Worked Problems: Changing an Antibody Fv Against RaiA

The target is the ribosome-associated translation inhibitor RaiA from Candidatus Wolfebacteria, and the binder is an antibody Fv with a heavy chain (HC) and a light chain (LC).

Target sequence: MDMQINIKATNLELTPAIREYIEIKIGSLKRFLKRFEDKSEIEVFVEIARTTRHHHKGNVFYAEVTFSIGKKIFRAEHSDWNIRVAIDRVKDKLQEEIKKYKETKLKITKLK

Starting binder: VH: QVQLQESGPGLVAPSQSLSITCTVSGFFYNPKLINWVRQPPGKGLEWLGMILLSGSTYYNSALKSRLSISKDNSKSQVFLKMNSLHTDDTARYYCARLTSNYMSYWGQGTTLTVSS VL: DIVLTQSPASLSASVGETVTITCRASGNVDVDLAWYQQKQGKSPQLLVYYALNLKDGVPSRFSGSGSGTQYSLKINSLQPEDFGSYYCQHSHKWPYTFGGGTKLEIK

The two are predicted to dock like this:
């Protein structure tokens, strides 16, 4: 299973270091997705942004990740004072949602 | 905080066309995973359609021939267009954004009345 | 298209009672089912996703159950704020559809 990661940056520079961080962190979700599909490429859409012109404090960086596997859509977002922390939290939220979906299916299958 | 707001003409005559705008406010610039849902007075919710990140659109099967959903990323707007209006199209029209597969963010809705 | 049939269409109950609302799908929706609450004059609000999972902030007196074509929403120990309309909705395939709704009124 391969991920095609598409990154959009808004009001912030997408440096090679940030791109690599995204690819490593979001790419790590791949192992949790193996059971969904025999085939394929998954197209992943990442948006990162600086959210305000009136800043020096608070959660000015935004990250968001969306992808689909068949007809299932997975999406999470987070704002933080640090763009890498925002990316980490989005990864954690996606991992948690994937886990909830899988656990729900297992619970229902076992009860039958 | 993401907010959604619908705006439309309020009152339209039968056989005319409708355009309702969903404006997404906050800090993101690309409207994402927007659904349209309507509710006739005193009745239930009816899904009308959605637009994906790719720009692909999906519609309610019974209404598909009259519906069009499009977006303008530069204005953070999504548009619902409906042709050949009937009085039965009188309803409150909502836009809603998915969190994953479920509509977690809803606008307040805008009322459309189709009357002569 | 998958048609969702809710029952009952309306229900009267007293504060403190337990009620169950059902949603039957015309085809298998797996666990791709959500429940929404709509209070009079307000936008719908998500309660349950993936059939069983409560949205953060939803009281634990709500619970979802079911799989395949049969789903239920249970409300234990009704509170005054629980009166309103309830809708199921599937996201298994396009088009998405809502159930016809259940109006929950105070007895």
């Amino acid at each position: 299973m391969d991920m095609q990661i598409n990154i959009k940056a808004t009001n912030l520079e997408l440096t090679p270091a940030i791109r690599e961080y995204i690819e490593i962190k979001i790419g790590s979700l791949k192992r949790f997705l193996k059971r969904f599909e025999d085939k394929s490429e998954i197209e992943v859409f990442v948006e990162i942004a600086r959210t305000t012109r009136h800043h020096h404090k608070g959660n000015v960086f935004y990250a968001e990740v969306t992808f689909s596997i068949g007809k299932k859509i997975f999406r999470a977002e987070h704002s933080d004072w640090n763009i890498r922390v925002a990316i980490d939290r989005v990864k954690d939220k996606l991992q948690e949602e994937i886990k909830k979906y899988k656990e729900t299916k297992l619970k229902i299958t076992k009860l039958k | 905080q993401v907010q959604l707001q619908e705006s439309g003409p309020g009152l339209v005559a039968p056989s005319q066309s409708l355009s309702i705008t969903c404006t997404v406010s906050g800090f993101f610039y690309n409207p994402k995973l927007i659904n349209w849902v309507r509710q006739p007075p005193g009745k239930g919710l009816e899904w009308l359609g959605m637009i994906l990140l790719s720009g692909s659109t999906y519609y309610n099967s019974a209404l598909k021939s009259r519906l069009s959903i499009s977006k303008d990323n530069s204005k953070s707007q999504v548009f619902l267009k409906m042709n050949s209006l009937h009085t039965d199209d009188t309803a409150r029209y909502y836009c809603a954004r998915l969190t994953s597969n479920y509509m977690s963010y809803w606008g307040q809705g805008t009322t459309l009345t189709v009357s002569s | 298209d998958i048609v969702l049939t809710q029952s009952p269409a309306s229900l009267s109950a007293s504060v403190g009672e337990t009620v169950t609302i059902t949603c039957r799908a015309s085809g298998n929706v797996d666990v791709d089912l959500a429940w929404y609450q709509q209070k009079q004059g307000k936008s719908p609000q998500l309660l349950v996703y993936y059939a069983l999972n409560l949205k953060d902030g939803v009281p634990s007196r709500f619970s979802g159950s079911g799989s395949g074509t049969q789903y239920s929403l249970k409300i234990n120990s009704l509170q005054p704020e629980d009166f309103g309309s309830y809708y199921c909705q599937h996201s298994h395939k396009w088009p998405y559809t809502f159930g016809g709704g259940t109006k929950l009124e105070i007895k």

Every structure and every effect on binding given here comes from computation, not from an experiment. Residues are numbered sequentially along each chain, and "the parent" is the best design so far.

1. Problem: The first mutant carries two changes, HC F27Y and LC Y49R. In the parent, HC Phe27 in CDR-H1 packs against the target's Thr51 and Tyr62, while LC Tyr49, a framework residue, hydrogen-bonds to the target's Lys100 and lies against it. If I introduce both changes, does predicted binding go down?
Solution: Yes, it is predicted to drop a long way, and the parent stays. The model offers no reliable placement for the mutant, so there are no new contacts to read. One plausible cause is charge, since Arg49 would bring a positive side chain to a spot occupied by the target's own positive Lys100. The changes came together, so their shares are unknown.

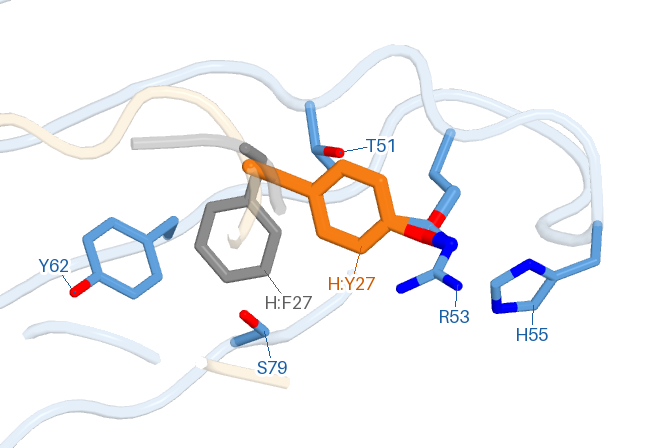
Close-up of HC F27Y, with the old side chain in gray, the new one in orange and target residues including Thr51 and Tyr62 in blue. These views use one predicted model apiece and draw its polar contacts as dashes; the text follows the consensus of the predictions, so the two can differ.

2. Problem: The next mutant has one change, HC L52W, in CDR-H2. The parent's Leu52 makes only slight contact with the target's Ile73. Is predicted binding to the target worse or better with L52W?
Solution: Better, by prediction, so L52W is carried forward into a new parent. Trp52 now packs against both Lys71 and Ile73 of the target. The likely reason is size: the broad aromatic side chain covers target surface that leucine hardly reached.

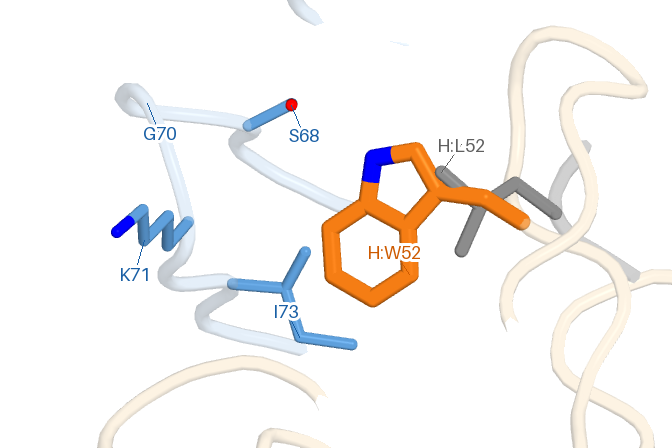
Close-up of HC L52W, with target residues Ser68, Gly70, Lys71 and Ile73 drawn.

3. Problem: Two changes arrive together, HC L33Q and LC D30S. HC Leu33 in CDR-H1 packs on the target's Ile73, and LC Asp30 in CDR-L1 forms a salt bridge with the target's Lys105. Had this pair been chosen, would the binder be expected to hold the target more firmly?
Solution: No, far less firmly, according to the model, and the parent is kept. Again the mutant has no placement that can be trusted, so its contacts cannot be described. The chemistry suggests a double cost: glutamine is a polar partner for greasy Ile73, and serine has no charge to offer Lys105. Which change matters more is not shown.

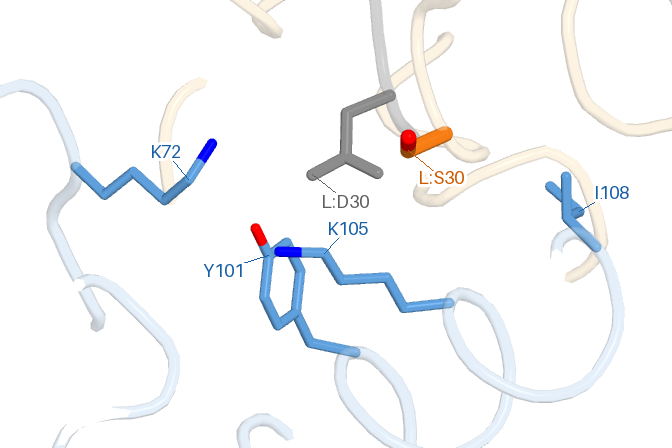
Close-up of LC D30S, laid onto the earlier design's pose, with target residues Lys72, Tyr101, Lys105 and Ile108 drawn.

4. Problem: This mutant pairs two CDR-L2 changes, LC Y50L and LC L52M. In the parent, Tyr50 hydrogen-bonds to the target's Glu97 and packs on Glu97 and Tyr101, while Leu52 packs on Thr104 and Lys107. Would the Y50L and L52M variant be predicted to bind better or worse than the parent?
Solution: Worse than the parent, which therefore stands. Leu50 packs on the target's Tyr101 and Thr104 but leaves Glu97, and Met52 keeps only Thr104. Elsewhere, the side chain of HC Asn101 gains a hydrogen bond to the backbone of Lys71, and LC Val31 stops packing on Tyr101. A likely factor is that leucine cannot hydrogen-bond to Glu97 as tyrosine does, though the two changes are not separated.

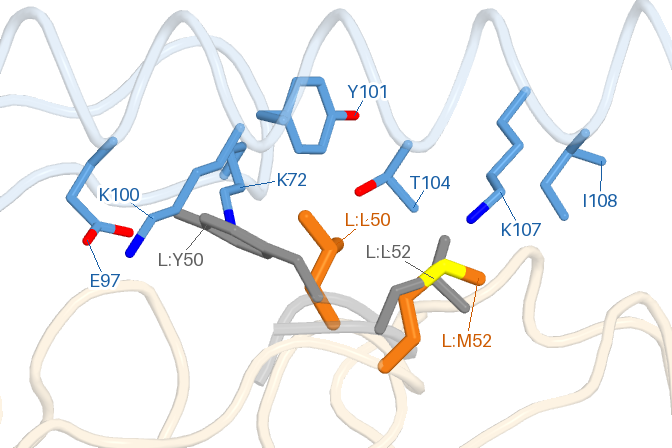
Close-up of LC Y50L and LC L52M, with target residues including Glu97, Tyr101, Thr104 and Lys107 drawn.

5. Problem: The change is HC L53S, in CDR-H2. The parent's Leu53 packs on the target's Phe45 and Thr66. If I introduce L53S, does predicted binding go down?
Solution: Yes, the prediction is a drop, and Leu53 stays in the parent. Ser53 keeps only a faint contact with Thr66 and none with Phe45. Serine is smaller and more polar, so it probably gives up the greasy contact that leucine made here.

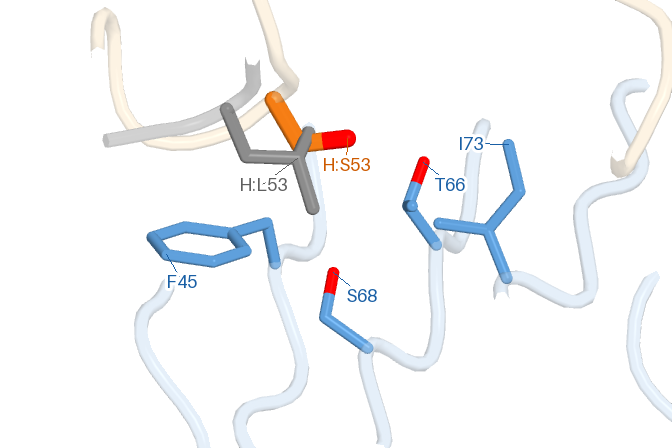
Close-up of HC L53S, with target residues Phe45, Thr66, Ser68 and Ile73 drawn.

6. Problem: HC Leu33, the CDR-H1 residue that packs on the target's Ile73, is changed to tryptophan: L33W. Is predicted binding worse or better with this change?
Solution: Worse, in the model's ranking, and the parent is unchanged. Trp33 packs on Thr66 as well as Ile73, HC Arg97 gains a salt bridge with the target's Glu64, and HC Ser100 packs on Ile73. Against that, LC Tyr50 no longer packs on Glu97. This tally does not account for the loss. Tryptophan's bulk may carry a cost that a list of contacts does not show.

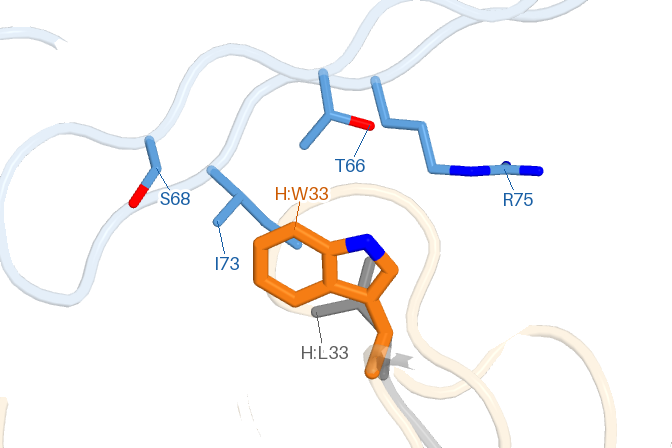
Close-up of HC L33W, with target residues Thr66, Ser68, Ile73 and Arg75 drawn.

7. Problem: The mutant carries LC H92Y, in CDR-L3. The parent's His92 has only marginal contact with the target's Lys71 and Lys72. Had H92Y been chosen, would the binder be expected to hold on more firmly?
Solution: Yes, more firmly, by prediction, and H92Y joins the parent. Tyr92 itself touches the target no more than histidine did, with just a light contact to Lys71. The gains lie elsewhere: the side chain of HC Asn101 hydrogen-bonds to the backbone of Lys71, and HC Tyr102 packs on Glu97. These may contribute, but the new residue's own contacts do not explain the improvement.

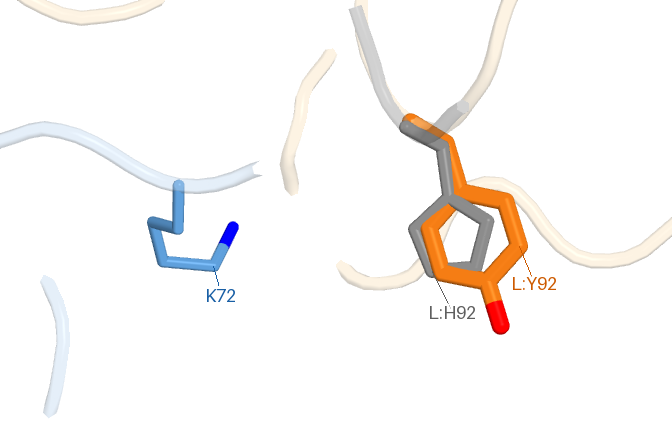
Close-up of LC H92Y, with target residue Lys72 drawn.

8. Problem: The change is HC S100W, in CDR-H3. The parent's Ser100 hydrogen-bonds through its side chain to the backbone of the target's Arg75, and also to Glu97. Would the S100W variant be predicted to bind better or worse than the parent?
Solution: Worse than the parent, so Ser100 remains. Trp100 packs on the target's Phe74 and Glu97. Around it, LC Tyr49 gains a hydrogen bond to Glu97, but HC Tyr102 loses both its hydrogen bond to Glu97 and its packing there, and LC Tyr50 loses its hydrogen bond to the same residue. Size is the likely trouble, with a large ring system now standing where a small side chain sat.

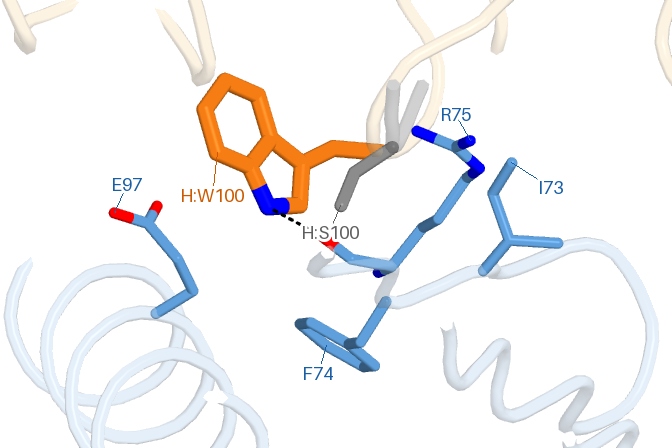
Close-up of HC S100W, with target residues Ile73, Phe74, Arg75 and Glu97 drawn.

9. Problem: The same serine, with its hydrogen bonds to Glu97 and the backbone of Arg75, is now cut back to glycine: HC S100G. If I introduce it, does predicted binding go down?
Solution: No, it is predicted to hold about steady, and the parent keeps its serine. Gly100 only grazes the target's Ile73, Phe74 and Arg75. HC Leu53 picks up packing on Ser68, and LC Tyr49 now hydrogen-bonds to and packs on Glu97, while LC Tyr50 loses both of those contacts and HC Tyr102 loses its packing there. The contacts gained may offset those lost. Ser100's own bonds, then, appear to add little.

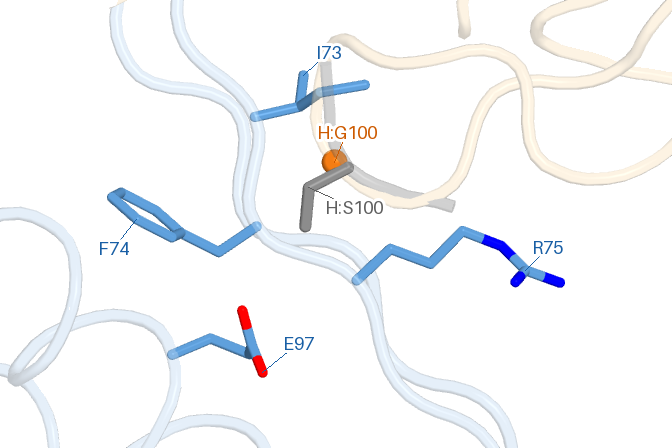
Close-up of HC S100G, with target residues Ile73, Phe74, Arg75 and Glu97 drawn.

10. Problem: Two changes come together, HC F28S in CDR-H1 and LC K93D in CDR-L3. Phe28 has only a slight contact with the target's Tyr62, while LC Lys93 packs on the target's Lys71. Is predicted binding worse or better with this pair?
Solution: Better, the model says, and both changes enter the parent. Ser28 has no lasting contact with the target. Asp93 packs on Lys71 and forms a salt bridge with it. A reasonable inference is that removing one of two neighbouring positive charges helps, but F28S was not tested alone and may also play a part.

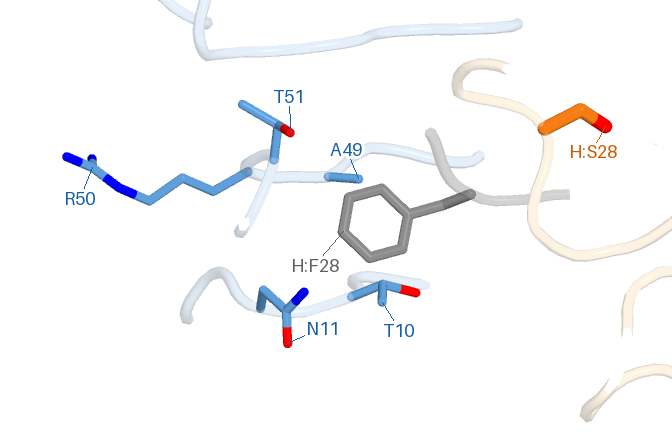
Close-up of HC F28S, with target residues including Arg50 and Thr51 drawn.

11. Problem: The change is LC N53F, in CDR-L2. The parent's Asn53 packs on the target's Lys100 and hydrogen-bonds to Thr104. Had N53F been chosen, would the binder be expected to grip the target more firmly?
Solution: No, much less firmly, by prediction, and Asn53 stays. Phe53 still packs on Lys100, but the hydrogen bond to Thr104 is gone, as is the one between HC Ser100 and Glu97. Phenylalanine's side chain cannot form hydrogen bonds, which probably accounts for part of the loss. The contacts alone hardly explain so large a fall.

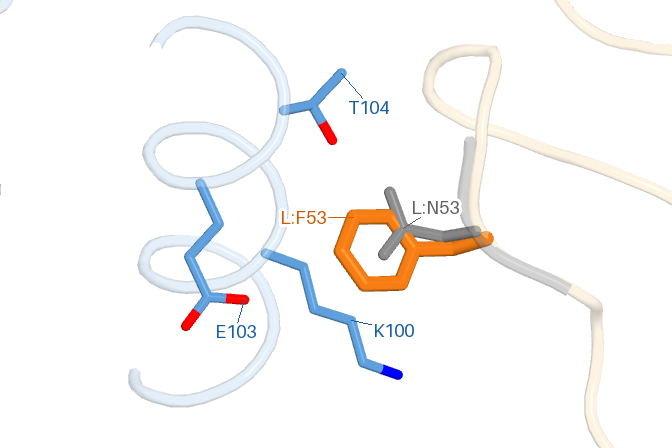
Close-up of LC N53F, with target residues Lys100, Glu103 and Thr104 drawn.

12. Problem: HC L33W returns, this time on the updated parent, where Leu33 still packs on the target's Ile73. Would this variant be predicted to bind better or worse than the parent?
Solution: Worse than the parent, which keeps Leu33. Trp33 packs on Thr66, Ile73 and Arg75. HC Phe27 gains packing on Ser79, HC Arg97 a salt bridge with Glu64, and the backbone of HC Leu98 a hydrogen bond to Arg75. In exchange, HC Leu53 loses its packing on Thr66, and HC Asn101 its hydrogen bond to the backbone of Lys71. Tryptophan's bulk may be disturbing its neighbours, though the contacts do not settle it.

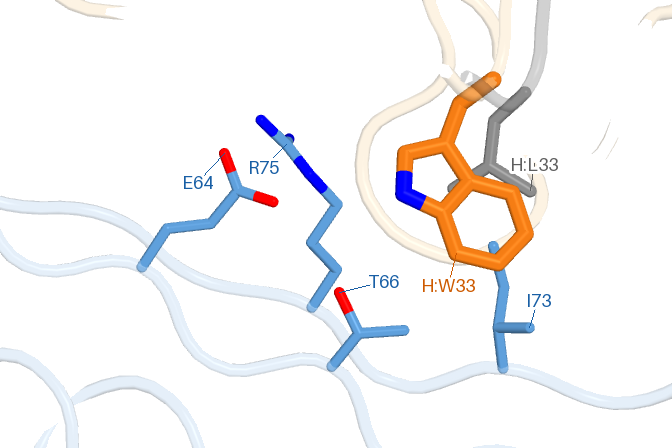
Close-up of HC L33W on the later parent, with target residues Glu64, Thr66, Ile73 and Arg75 drawn.

13. Problem: The change is LC W94Y, in CDR-L3. The parent's Trp94 packs on the target's Lys71. If I introduce W94Y, does predicted binding go down?
Solution: Yes, it is predicted to fall steeply, and Trp94 is retained. Tyr94 still packs on Lys71. HC Trp52, however, trades its packing on Lys71 for Ser68, HC Leu98 loses Ile73, and HC Asn101 gains packing on Ile73. Tyrosine's smaller ring may support this region less well, but the contacts do not fully explain a loss of this size.

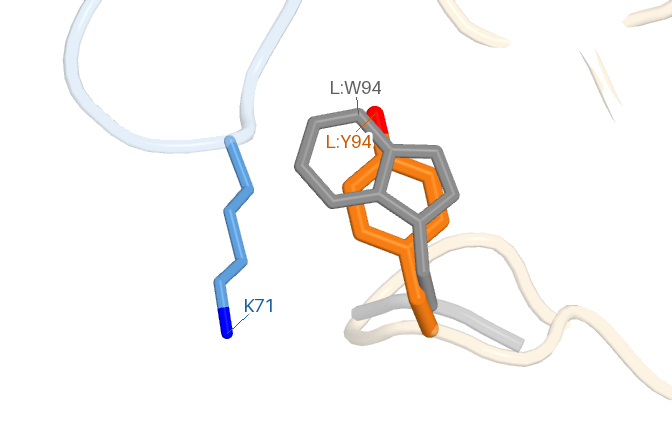
Close-up of LC W94Y, with target residue Lys71 drawn.

14. Problem: LC Asp93, which packs on the target's Lys71 and forms a salt bridge with it, is changed to serine: D93S. Is predicted binding worse or better?
Solution: Neither; it is predicted to be about the same, and the parent keeps Asp93. Ser93 has only a light contact with Lys71. The salt bridge therefore seems to be worth little in the model. This fits the idea that, at this position, being rid of lysine's positive charge matters more than adding a negative one.

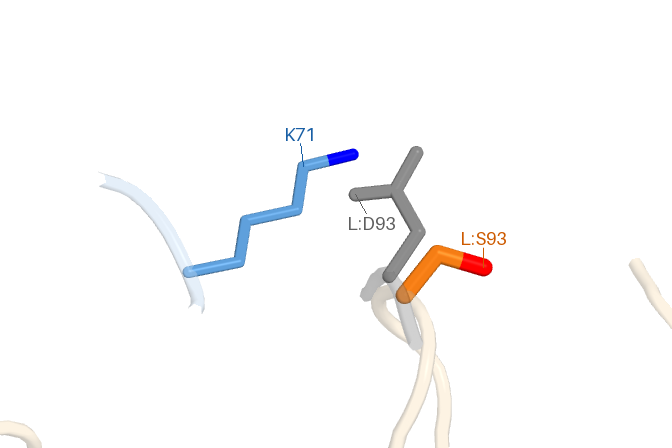
Close-up of LC D93S, with target residue Lys71 drawn.

15. Problem: The change is LC D32F, in CDR-L1. The parent's Asp32 forms a salt bridge with the target's Lys72. Had D32F been chosen, would the binder be expected to hold more firmly?
Solution: No, less firmly, in the model's estimate, and Asp32 stays. Phe32 packs on Lys72 and Tyr101. HC Asn101 gains packing on Ile73 but loses its hydrogen bond to the backbone of Lys71, and the backbone of LC Tyr92 gains a hydrogen bond to Lys72. The hydrogen bonds from HC Tyr102 to Glu97 and from LC Asp30 to Tyr101 disappear. The likely reason is the loss of a negative charge facing a lysine.

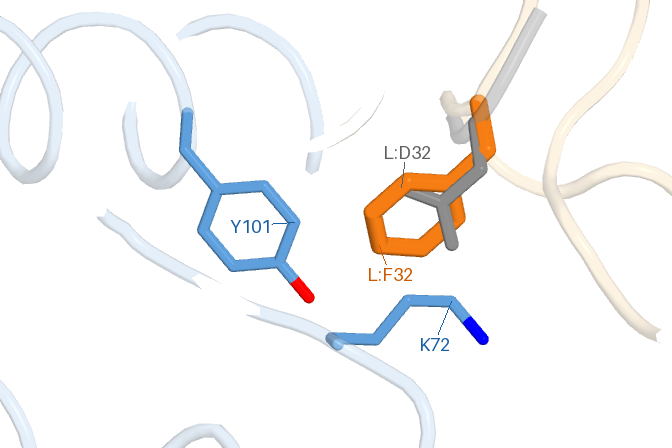
Close-up of LC D32F, with target residues Lys72 and Tyr101 drawn.

16. Problem: Two changes share a number but not a chain: HC W52L and LC L52F. HC Trp52 packs on the target's Lys71 and Ile73, and LC Leu52 packs on Thr104, Lys107 and Ile108. Would this variant be predicted to bind better or worse than the parent?
Solution: Far worse than the parent, which is kept. No dependable placement emerges, so the new contacts are unknown. Going back to leucine at HC 52 gives up the aromatic surface gained in problem 2, so some loss is expected from that alone. How much L52F adds cannot be told from this pair.

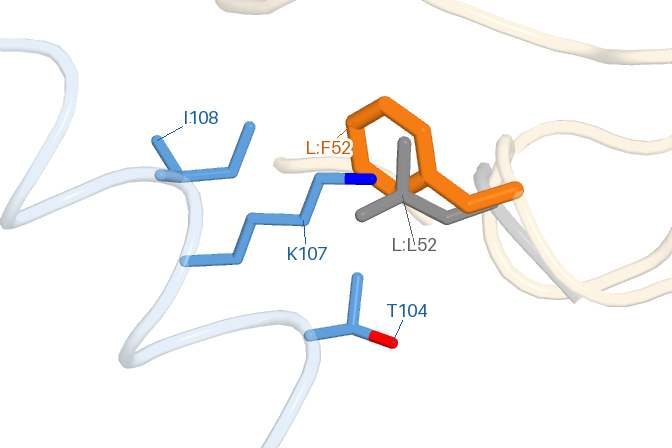
Close-up of LC L52F, with target residues Thr104, Lys107 and Ile108 drawn.

17. Problem: The change is HC Y105R, in CDR-H3. The parent's Tyr105 hydrogen-bonds to the target's Glu77. If I introduce Y105R, does predicted binding go down?
Solution: Yes, a drop is predicted, and Tyr105 remains. Arg105 does form a salt bridge with Glu77. HC Lys32 also gains packing on Phe45, HC Leu53 on Ile73 and HC Thr99 on Arg75, while the hydrogen bonds from HC Tyr102 to Glu97 and from LC Asp30 to Tyr101 are lost. HC Arg97 already pairs with Glu77 and sits close to the target's Arg75, so a further positive charge is probably poorly placed.

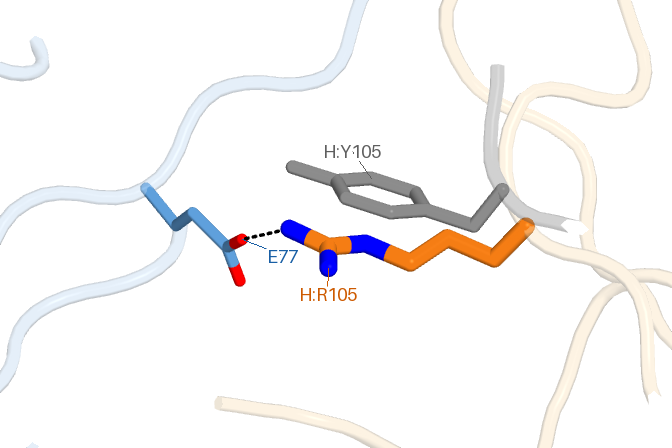
Close-up of HC Y105R, with target residue Glu77 drawn.

The best design overall is thus the parent left standing after problem 17. It carries HC F28S, HC L52W, LC H92Y and LC K93D, and is predicted to bind far better than the starting Fv, with moderate confidence in its modelled interface.

Final binder: VH: QVQLQESGPGLVAPSQSLSITCTVSGFSYNPKLINWVRQPPGKGLEWLGMIWLSGSTYYNSALKSRLSISKDNSKSQVFLKMNSLHTDDTARYYCARLTSNYMSYWGQGTTLTVSS VL: DIVLTQSPASLSASVGETVTITCRASGNVDVDLAWYQQKQGKSPQLLVYYALNLKDGVPSRFSGSGSGTQYSLKINSLQPEDFGSYYCQHSYDWPYTFGGGTKLEIK

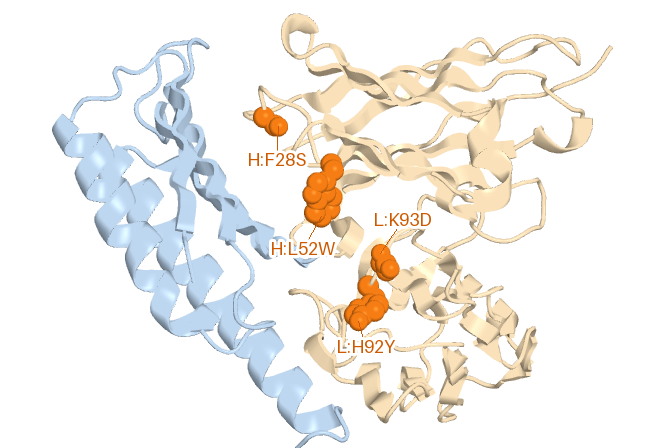
The whole final complex, with the target in pale blue, the binder in pale orange and the side chains that differ from the start shown as orange spheres.

What does this target want from a binder? The predictions favor matching three kinds of surface. Around the target's Ile73, Phe45 and Thr66, they favor greasy side chains of the right size: leucine at HC 33 and HC 53, and tryptophan at HC 52. Bigger is not always better, since tryptophan at HC 33 ranks worse on both parents tried.

Along the target's lysines, they favor negative or neutral partners. Asp32 of the LC is supported by a change of its own; Asp30 was changed only alongside another residue, so its case is less certain. At LC 93, aspartate and serine rank alike, and lysine is best avoided, with the caveat that it was replaced together with HC Phe28. Arginine at LC 49, facing Lys100, is also suspect, though it too was tested in a pair.

Near Glu77 and Glu97, hydrogen-bonding side chains do well. Tyrosine at HC 105 ranks above arginine, and tyrosine at LC 50 looks useful, though it was tested only in a pair. HC 100 should stay small, as serine or glycine. On the light chain, the predictions also favor asparagine at 53, tryptophan at 94 and tyrosine at 92, the last for reasons the contacts do not reveal.